# Minibinder mutations at an archaeal V-ATPase subunit E interface

The target is V-ATPase subunit E from Thermoplasmatales archaeon E-plasma.

Target sequence: MEEVRQGSNERQKEAIRQSSEKEIDNIRKEFKSKLASDLEITERRERDSINMEKNSMILKKKTEIVSSLLENLNIRLPELRRNDKYELILSDSLKVAERDLGKDFIVKCAPEDAEILGKKMKEIKIQKDPAIRLGIICNSANGERIIDFRVDRLFKEVRQELEAMILENIGAN

Starting binder sequence: MSDDDDFGHGSPSYRNEYKRRFLRVLVKYIVTDDDMRDHFMKKIALASDDDDDDDDDDDAEEKAYAFFEKMAERL

The two are predicted to dock like this:
């Protein structure tokens, strides 16, 4: 009886040892697999971060170039007068001024624009102002309200939108 | 009642439409003025990462013209 019991005890001890060794080996394998996965995730995150920083630097350069283009356009704005669309800009300015100031407003313009404005409105009150380079300034009849339609001011108002539109199309190629 | 409270300044919708028309004129000026168009295209090519992508000048000019036509259509 005791020898059979010892043989049974030895088999039980061996089974427990083999089970423990398999469990430890499984834990090691799980740890190695988790470590490999964590390293792969970390490497992907680092590559993504580098790519995002690169793209940000490229966008910054593109923005600086486009801003320089728009500044050059701003300097050349007086050449817009040769464009046949310039009269449309003046007409739109007069239309807005009439709605906002009433029908009896005063228009300040560059001397060379006075004839064009006179053709657009027969009873227009024009004051030639050599300080105005391009566009008009409109005053209400009582002088309390002024609307500035000078092209330099309008360009400042739309510059950021124009810049964004150009940048979008550069990035689309 | 204050009939004169906001009396005397333009509504935002009229100013926004006026700005859009002005933008349209600027874009068409860039496209139709040879010196301005060429200047823009040189600088845009530098901004577009350059290198040796565009060895054919005809393709680059055609892409540039299509580029500004897309902008004009948005306005």
């Amino acid at each position: 009886m005791e020898e059979v019991r010892q043989g049974s005890n030895e088999r039980q001890k061996e089974a427990i040892r083999q089970s423990s060794e398999k469990e430890i080996d499984n834990i090691r394998k799980e740890f190695k697999s988790k470590l490999a996965s964590d390293l792969e995730i970390t490497e992907r995150r680092e590559r993504d971060s580098i790519n995002m920083e690169k793209n940000s630097m490229i966008l910054k350069k593109k923005t600086e170039i486009v801003s320089s283009l728009l500044e050059n356009l701003n300097i050349r704005l007086p050449e817009l007068r040769r464009n046949d669309k310039y009269e449309l800009i003046l007409s739109d300015s007069l239309k807005v001024a009439e709605r906002d100031l009433g029908k009896d407003f005063i228009v300040k313009c560059a001397p060379e624009d006075a004839e064009i404005l006179g053709k657009k409105m027969k009873e227009i009150k024009i004051q030639k102002d050599p300080a105005i380079r391009l566009g008009i300034i409109c005053n209400s009849a009582n002088g309390e309200r002024i609307i500035d339609f000078r092209v330099d001011r309008l360009f400042k108002e739309v510059r950021q939108e124009l810049e964004a539109m150009i940048l979008e199309n550069i990035g689309a190629n | 009642m204050s009939d004169d409270d906001d009396f005397g300044h333009g509504s935002p919708s009229y100013r926004n439409e006026y700005k859009r028309r002005f933008l349209r004129v600027l874009v068409k000026y860039i496209v139709t003025d040879d010196d301005m168009r060429d200047h823009f295209m040189k600088k845009i090519a530098l901004a577009s990462d350059d290198d040796d992508d565009d060895d054919d000048d005809d393709d680059a000019e055609e892409k540039a013209y299509a580029f500004f036509e897309k902008m004009a259509e948005r306005l």

All structures, and all gains or losses in binding, are computed rather than measured.

## Trial 1: Y18->F + A47->V

With Y18->F + A47->V, predicted binding is greatly improved, and this variant becomes the working design. In binder helix 1, F18 gives up the tyrosine's hydrogen bond to target S93, stays against target D92, S93, F149 and L154, and adds V96. In helix 2, V47 keeps alanine's contacts with target K62 and I65 and reaches K61. Binder R15 also gains a salt bridge to target D100. Both mutations plausibly add nonpolar contact, but their contributions cannot be separated.

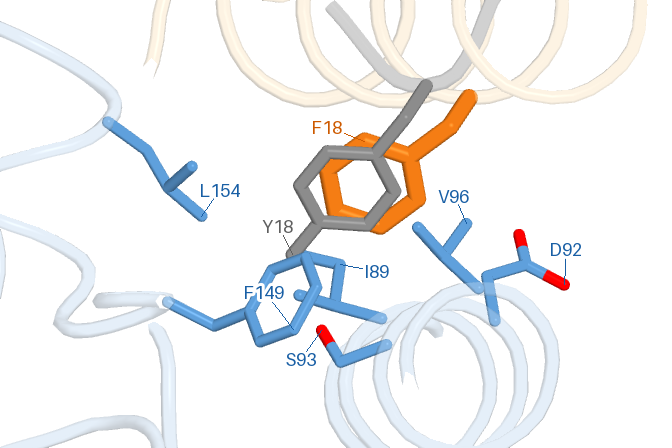
Y18->F is shown near target S93, V96, F149 and L154, with the old side chain gray, the new one orange and target residues blue. Each close-up shows one of several predicted models, with close polar atoms joined by dashes; the description keeps to bonds found in a majority of the models.

## Trial 2: D3->N + K28->F

D3->N + K28->F leaves predicted binding essentially unchanged, so neither mutation is kept. Binder position 3, in the N-terminal loop, has no lasting target contact as either residue. In helix 1, K28 only grazes target K85, whereas F28 rests against N83 and K85. Extra contact with these polar residues apparently offers little.

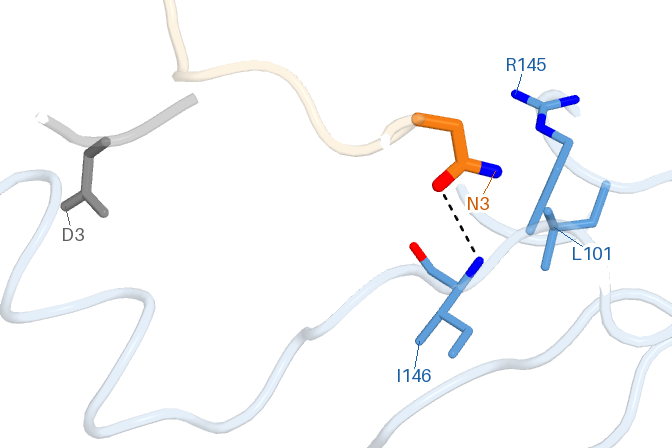
D3->N is shown with target L101, R145 and I146, the old binder superimposed on the new pose.

## Trial 3: R21->N + K43->F

The R21->N + K43->F variant ranks far worse than the working design. The shorter, neutral N21 in binder helix 1 loses the salt bridge to target D92. In helix 2, F43 extends lysine's contact with target I65 to V66, L69 and I170, but binder L26 and I30 lose target L73 and L69, respectively. The lost charge pair, a ring that disturbs neighboring packing, or both could be responsible.

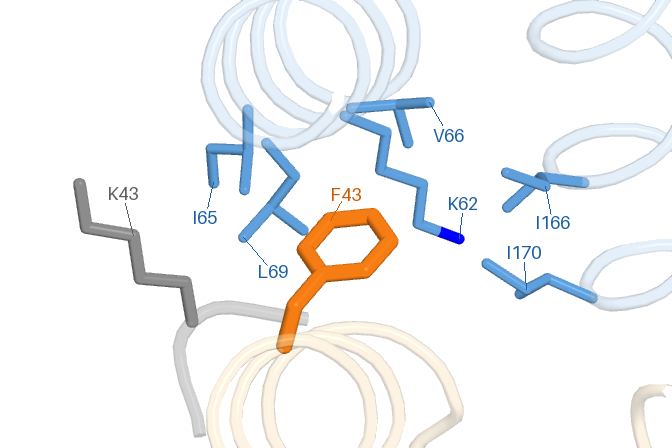
K43->F is shown among target I65, V66, L69 and I170.

## Trial 4: I30->F + F67->G

Predicted affinity is much lower with I30->F + F67->G, and the binder sits differently. F30 in helix 1 trades target L69 for R76 and L80 while keeping L73, which binder L26 and Y29 both lose. In helix 3, G67 gives up phenylalanine's contacts with target I166, N169 and I170. Glycine removes nonpolar surface and tends to destabilize helices, although crowding by F30 may also contribute.

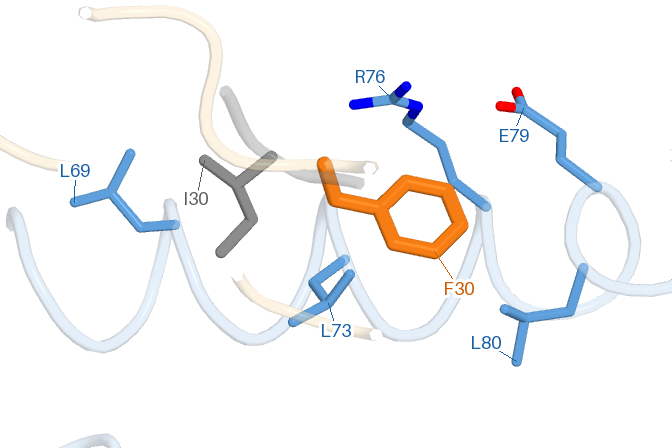
I30->F is shown beside target L69, L73, R76 and L80.

## Trial 5: D6->K + F22->G

D6->K + F22->G is expected to give a far weaker binder. F22, in binder helix 1, occupies a hydrophobic patch formed by target I89, V151, L154, F155 and V158. Glycine merely brushes L154, and the binder shifts position. Loop residue 6 loses only a marginal contact with target E157, so the vacated patch is the likelier cause.

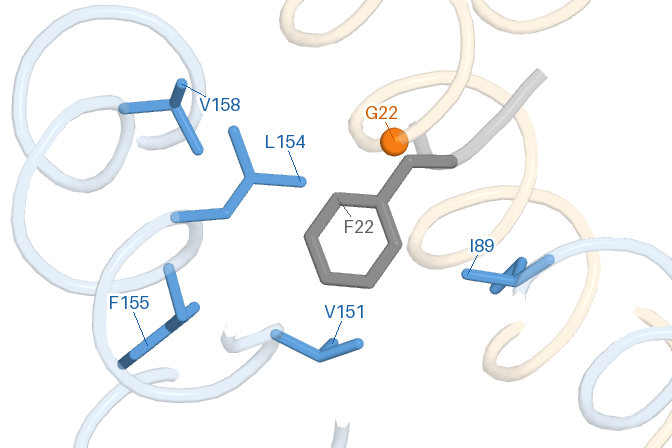
F22->G is shown against target I89, V151, L154, F155 and V158.

## Trial 6: V25->P + Y29->S + V47->F

V25->P + Y29->S + V47->F ranks far worse, and the variant cannot be placed reliably on the target. In the working design, binder V25 meets target K85 and I89, Y29 meets L73 and hydrogen-bonds to E79 and the R76 backbone, and V47 lies against K61, K62 and I65. Proline could break helix 1, serine removes a ring and phenylalanine may be too bulky, but no dependable new contacts exist to distinguish these explanations.

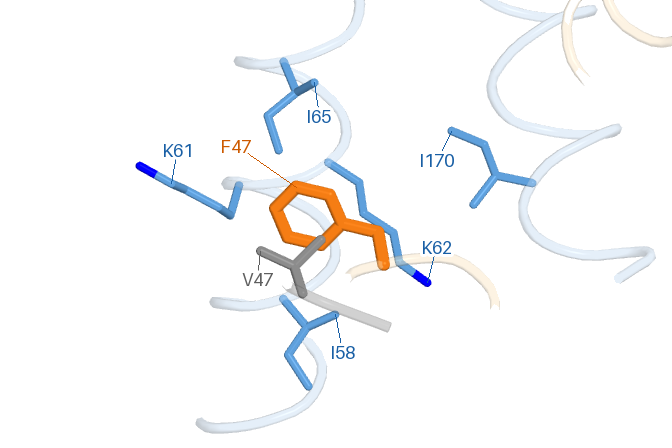
V47->F is shown near target K61, K62 and I65, the variant superimposed on the earlier design's pose.

## Trial 7: Y14->T + F18->H + F67->T

For Y14->T + F18->H + F67->T, predicted binding is sharply reduced and the binding geometry changes. Binder T14 loses tyrosine's contact with target R99 and its hydrogen bond to D100. H18 restores a hydrogen bond to target S93 but loses D92 and V96. T67 retains target N169 but not I166 or I170. Each mutation replaces a large aromatic side chain with a smaller, more polar one, which probably covers the target's nonpolar surface less well.

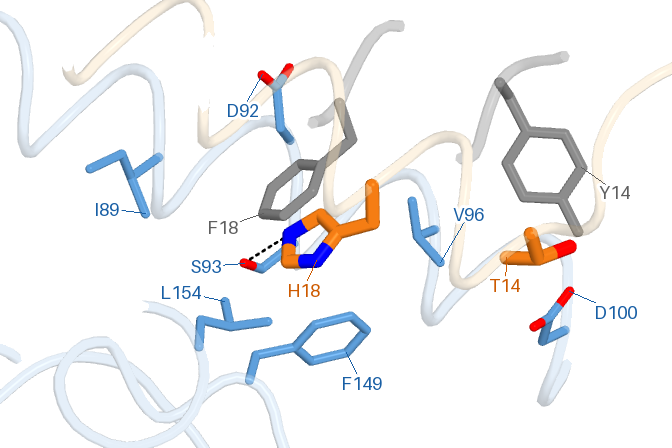
F18->H and Y14->T are shown with target S93, V96, D100, F149 and L154.

## Trial 8: K19->N + I44->D + F68->Y

The K19->N + I44->D + F68->Y variant has much lower predicted affinity and an altered pose. In binder helix 1, N19 exchanges a salt bridge to target E161 for a hydrogen bond to E157. In helix 2, D44 abandons isoleucine's contacts with target I65 and I170, while Y68 in helix 3 loses a faint contact with target L69. Aspartate is a poor match for this hydrophobic surface and is a plausible cause, though it is not tested alone.

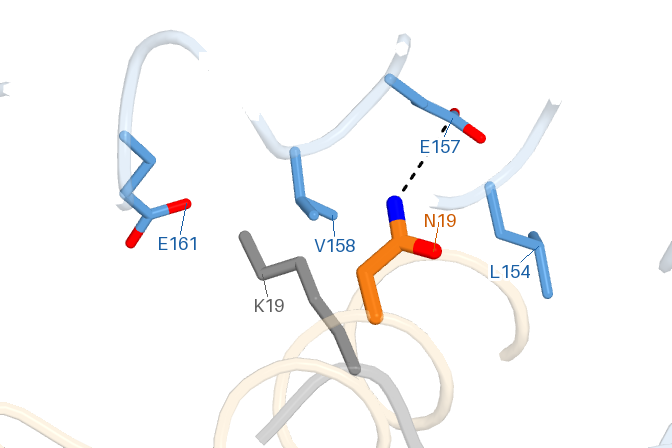
K19->N is shown near target E157, V158 and E161.

## Trial 9: F7->M + L23->Y

F7->M + L23->Y ranks far worse. L23 in binder helix 1 touches target V158 and L162, whereas tyrosine keeps only L162. The binder moves, and its Y14 and R15 lose their polar bonds to target D100. Loop residue 7 forfeits just a glancing contact with target E157, which suggests that the larger ring at position 23 fits poorly.

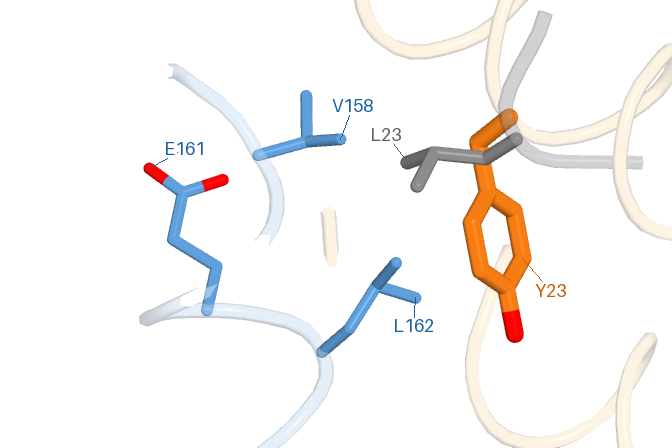
L23->Y is shown beside target V158, E161 and L162.

## Trial 10: R74->T + L75->N

Predicted binding falls steeply with R74->T + L75->N. At the binder's C-terminus, R74 forms a salt bridge with target E168 and L75 lies against target M165; neither replacement holds a target contact. Binder F67 and M71 also lose interactions with target N169. The shorter polar residues appear to loosen this end of helix 3.

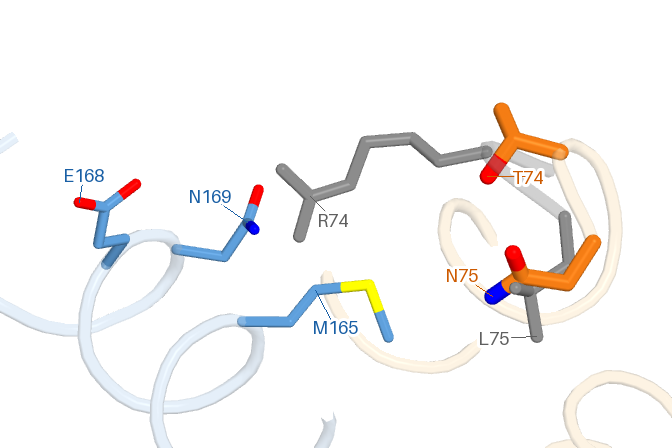
L75->N and R74->T are shown with target M165, E168 and N169.

## Trial 11: D3->E + L23->E

D3->E + L23->E is expected to be a weaker binder than the working design. Binder position 3 again stays clear of the target. E23 preserves leucine's contacts with target V158 and L162 but brings a negative charge near E161. Repulsion, together with the cost of placing a carboxylate against nonpolar residues, probably explains the decline.

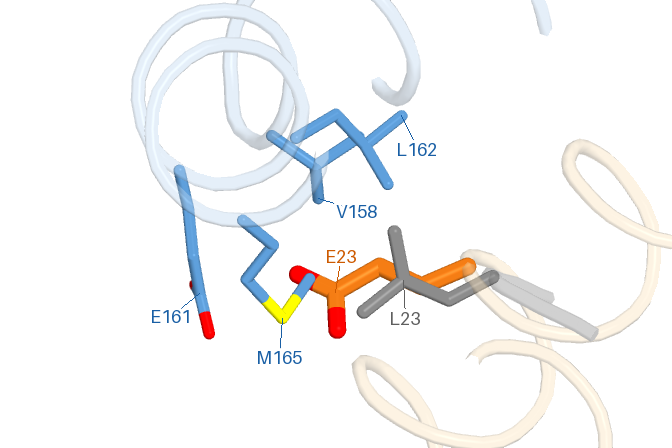
L23->E is shown near target V158, E161 and L162.

## Trial 12: Y29->F + F67->M

Predicted affinity is higher with Y29->F + F67->M, and both mutations enter the working design. Binder F29 loses the hydrogen bonds to target E79 and the R76 backbone, but keeps L73 and now lies against E79 and L80. M67 retains side-chain contact with target N169 and I170, while neighboring binder F68 takes over I166. As at position 18, hydrogen bonding by a tyrosine seems dispensable, although either mutation could supply the gain.

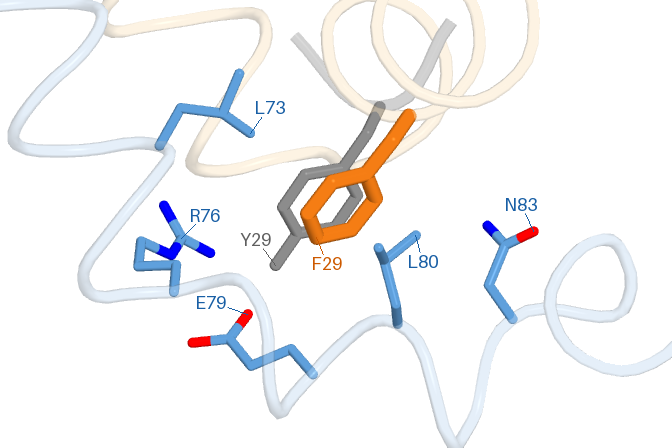
Y29->F is shown among target L73, R76, E79 and L80.

## Trial 13: F7->I + L23->F + R74->S

The F7->I + L23->F + R74->S variant ranks worse than the updated working design. Binder F23 keeps target L162 and reaches E161 and M165 but, like tyrosine, leaves V158. S74 loses the hydrogen bond that R74 now makes to target N169, and I7 no longer skims target E157. The result is consistent with a preference for leucine at position 23, without isolating it.

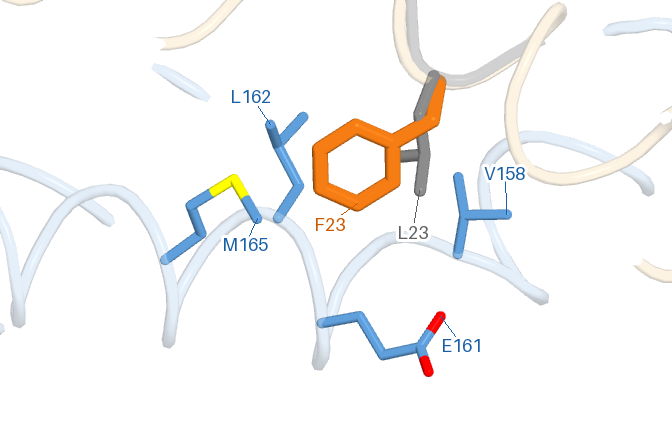
L23->F is shown with target V158, E161, L162 and M165.

## Trial 14: F22->R + V47->Q

With F22->R + V47->Q, predicted binding is greatly reduced and no credible arrangement of the complex emerges. Binder F22 previously filled the patch around target I89, V151 and F155, and V47 touched target I65. Arginine would put a charge into that hydrophobic patch. Alongside the glycine result, this points to position 22, although Q47 may add to the loss.

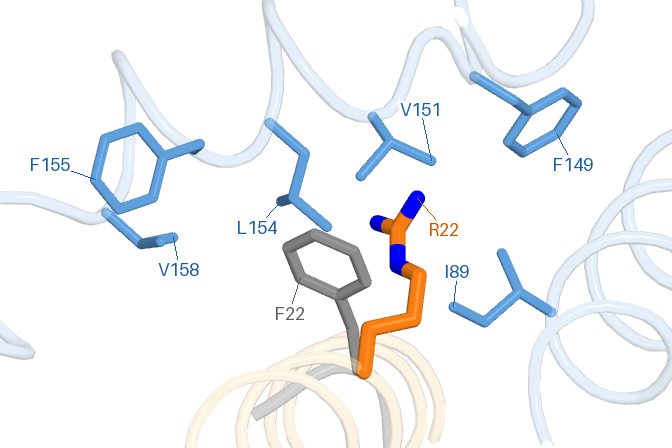
F22->R is shown against target I89, V151, L154, F155 and V158.

## Trial 15: F40->V + V47->D

F40->V + V47->D lowers predicted affinity. In binder helix 2, the smaller V40 still touches target L69, and D47 keeps target I65 while forming a salt bridge with K61. Binder D35 gains another with target R76. The contacts do not explain the decline, though reduced hydrophobic bulk may outweigh these charge pairs.

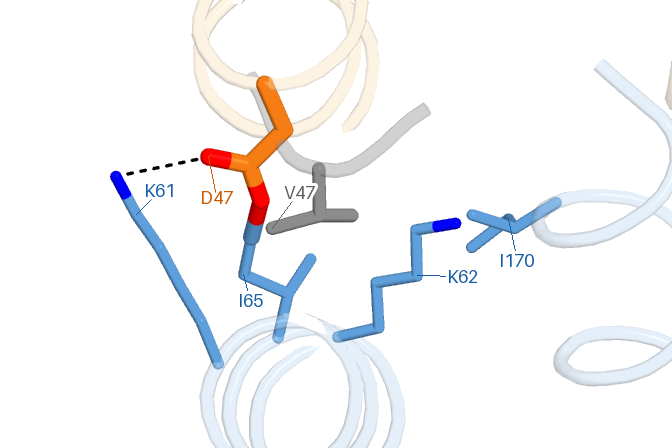
V47->D is shown near target K61, K62 and I65.

## Trial 16: F7->W + H9->G + G10->L

F7->W + H9->G + G10->L is expected to be a stronger binder and becomes the working design. In the binder's N-terminal loop, W7 turns a marginal contact into packing against target L154 and E157, with a hydrogen bond to E157. G9 only grazes target R145. L10, replacing a glycine with no stable contact, meets target V96 and D100, which binder Y14 relinquishes. Binder D6 gains contact with target R153 and a backbone hydrogen bond to D148, despite their matching charges. The mutations together appear to dock a previously little-used loop.

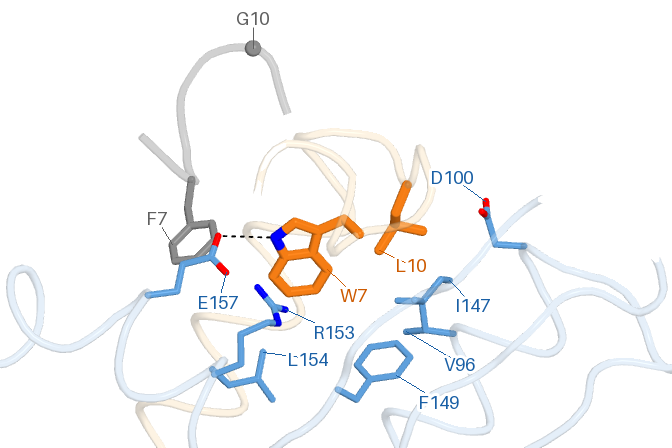
F7->W and G10->L are shown with target V96, D100, L154 and E157, the old binder superimposed on the new pose.

## Final design and target preferences

The best design combines the mutations from trials 1, 12 and 16. It ranks far better than the starting binder, and its interface is predicted with confidence.

Final binder sequence: MSDDDDWGGLSPSYRNEFKRRFLRVLVKFIVTDDDMRDHFMKKIALVSDDDDDDDDDDDAEEKAYAMFEKMAERL

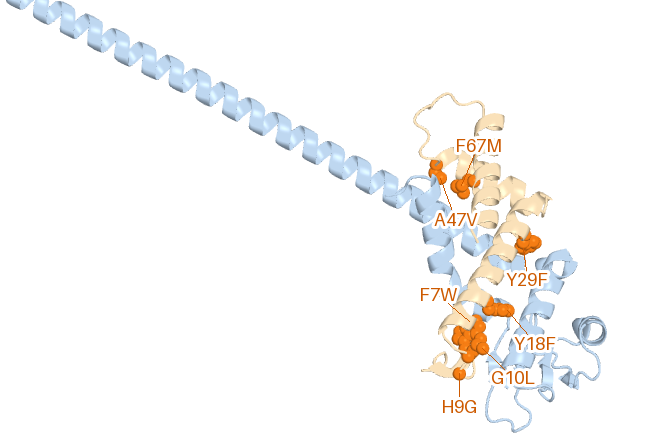
The final complex is shown with the target pale blue, the binder pale orange and side chains that differ from the start as orange spheres.

The predictions favor hydrophobic side chains of suitable size along binder helix 1. F22 fills the target patch of I89, V151, L154, F155 and V158, flanked by binder F18 against target F149 and L154 and binder L23 against target V158 and L162. Binder F29 and I30 cover target L73. In the other helices, the favored designs place nonpolar F40, I44 and V47 along target I65 and L69, and M67, F68, M71 and L75 over target M165, I166 and I170. In the N-terminal loop, they carry large nonpolar residues at positions 7 and 10, with glycine at 9, and the backbone hydrogen-bonds to target I146 and D148.

The predictions disfavor glycine or arginine at binder position 22, aromatic or acidic residues at 23, aspartate at 44, glycine or threonine at 67, proline within helix 1, and shortening of R74 and L75. These preferences are inferred from combined mutations, so individual assignments remain tentative. Overall, extra salt bridges or added bulk do not ensure better predicted binding, and the gains accompany nonpolar contact that leaves the core around F22 intact.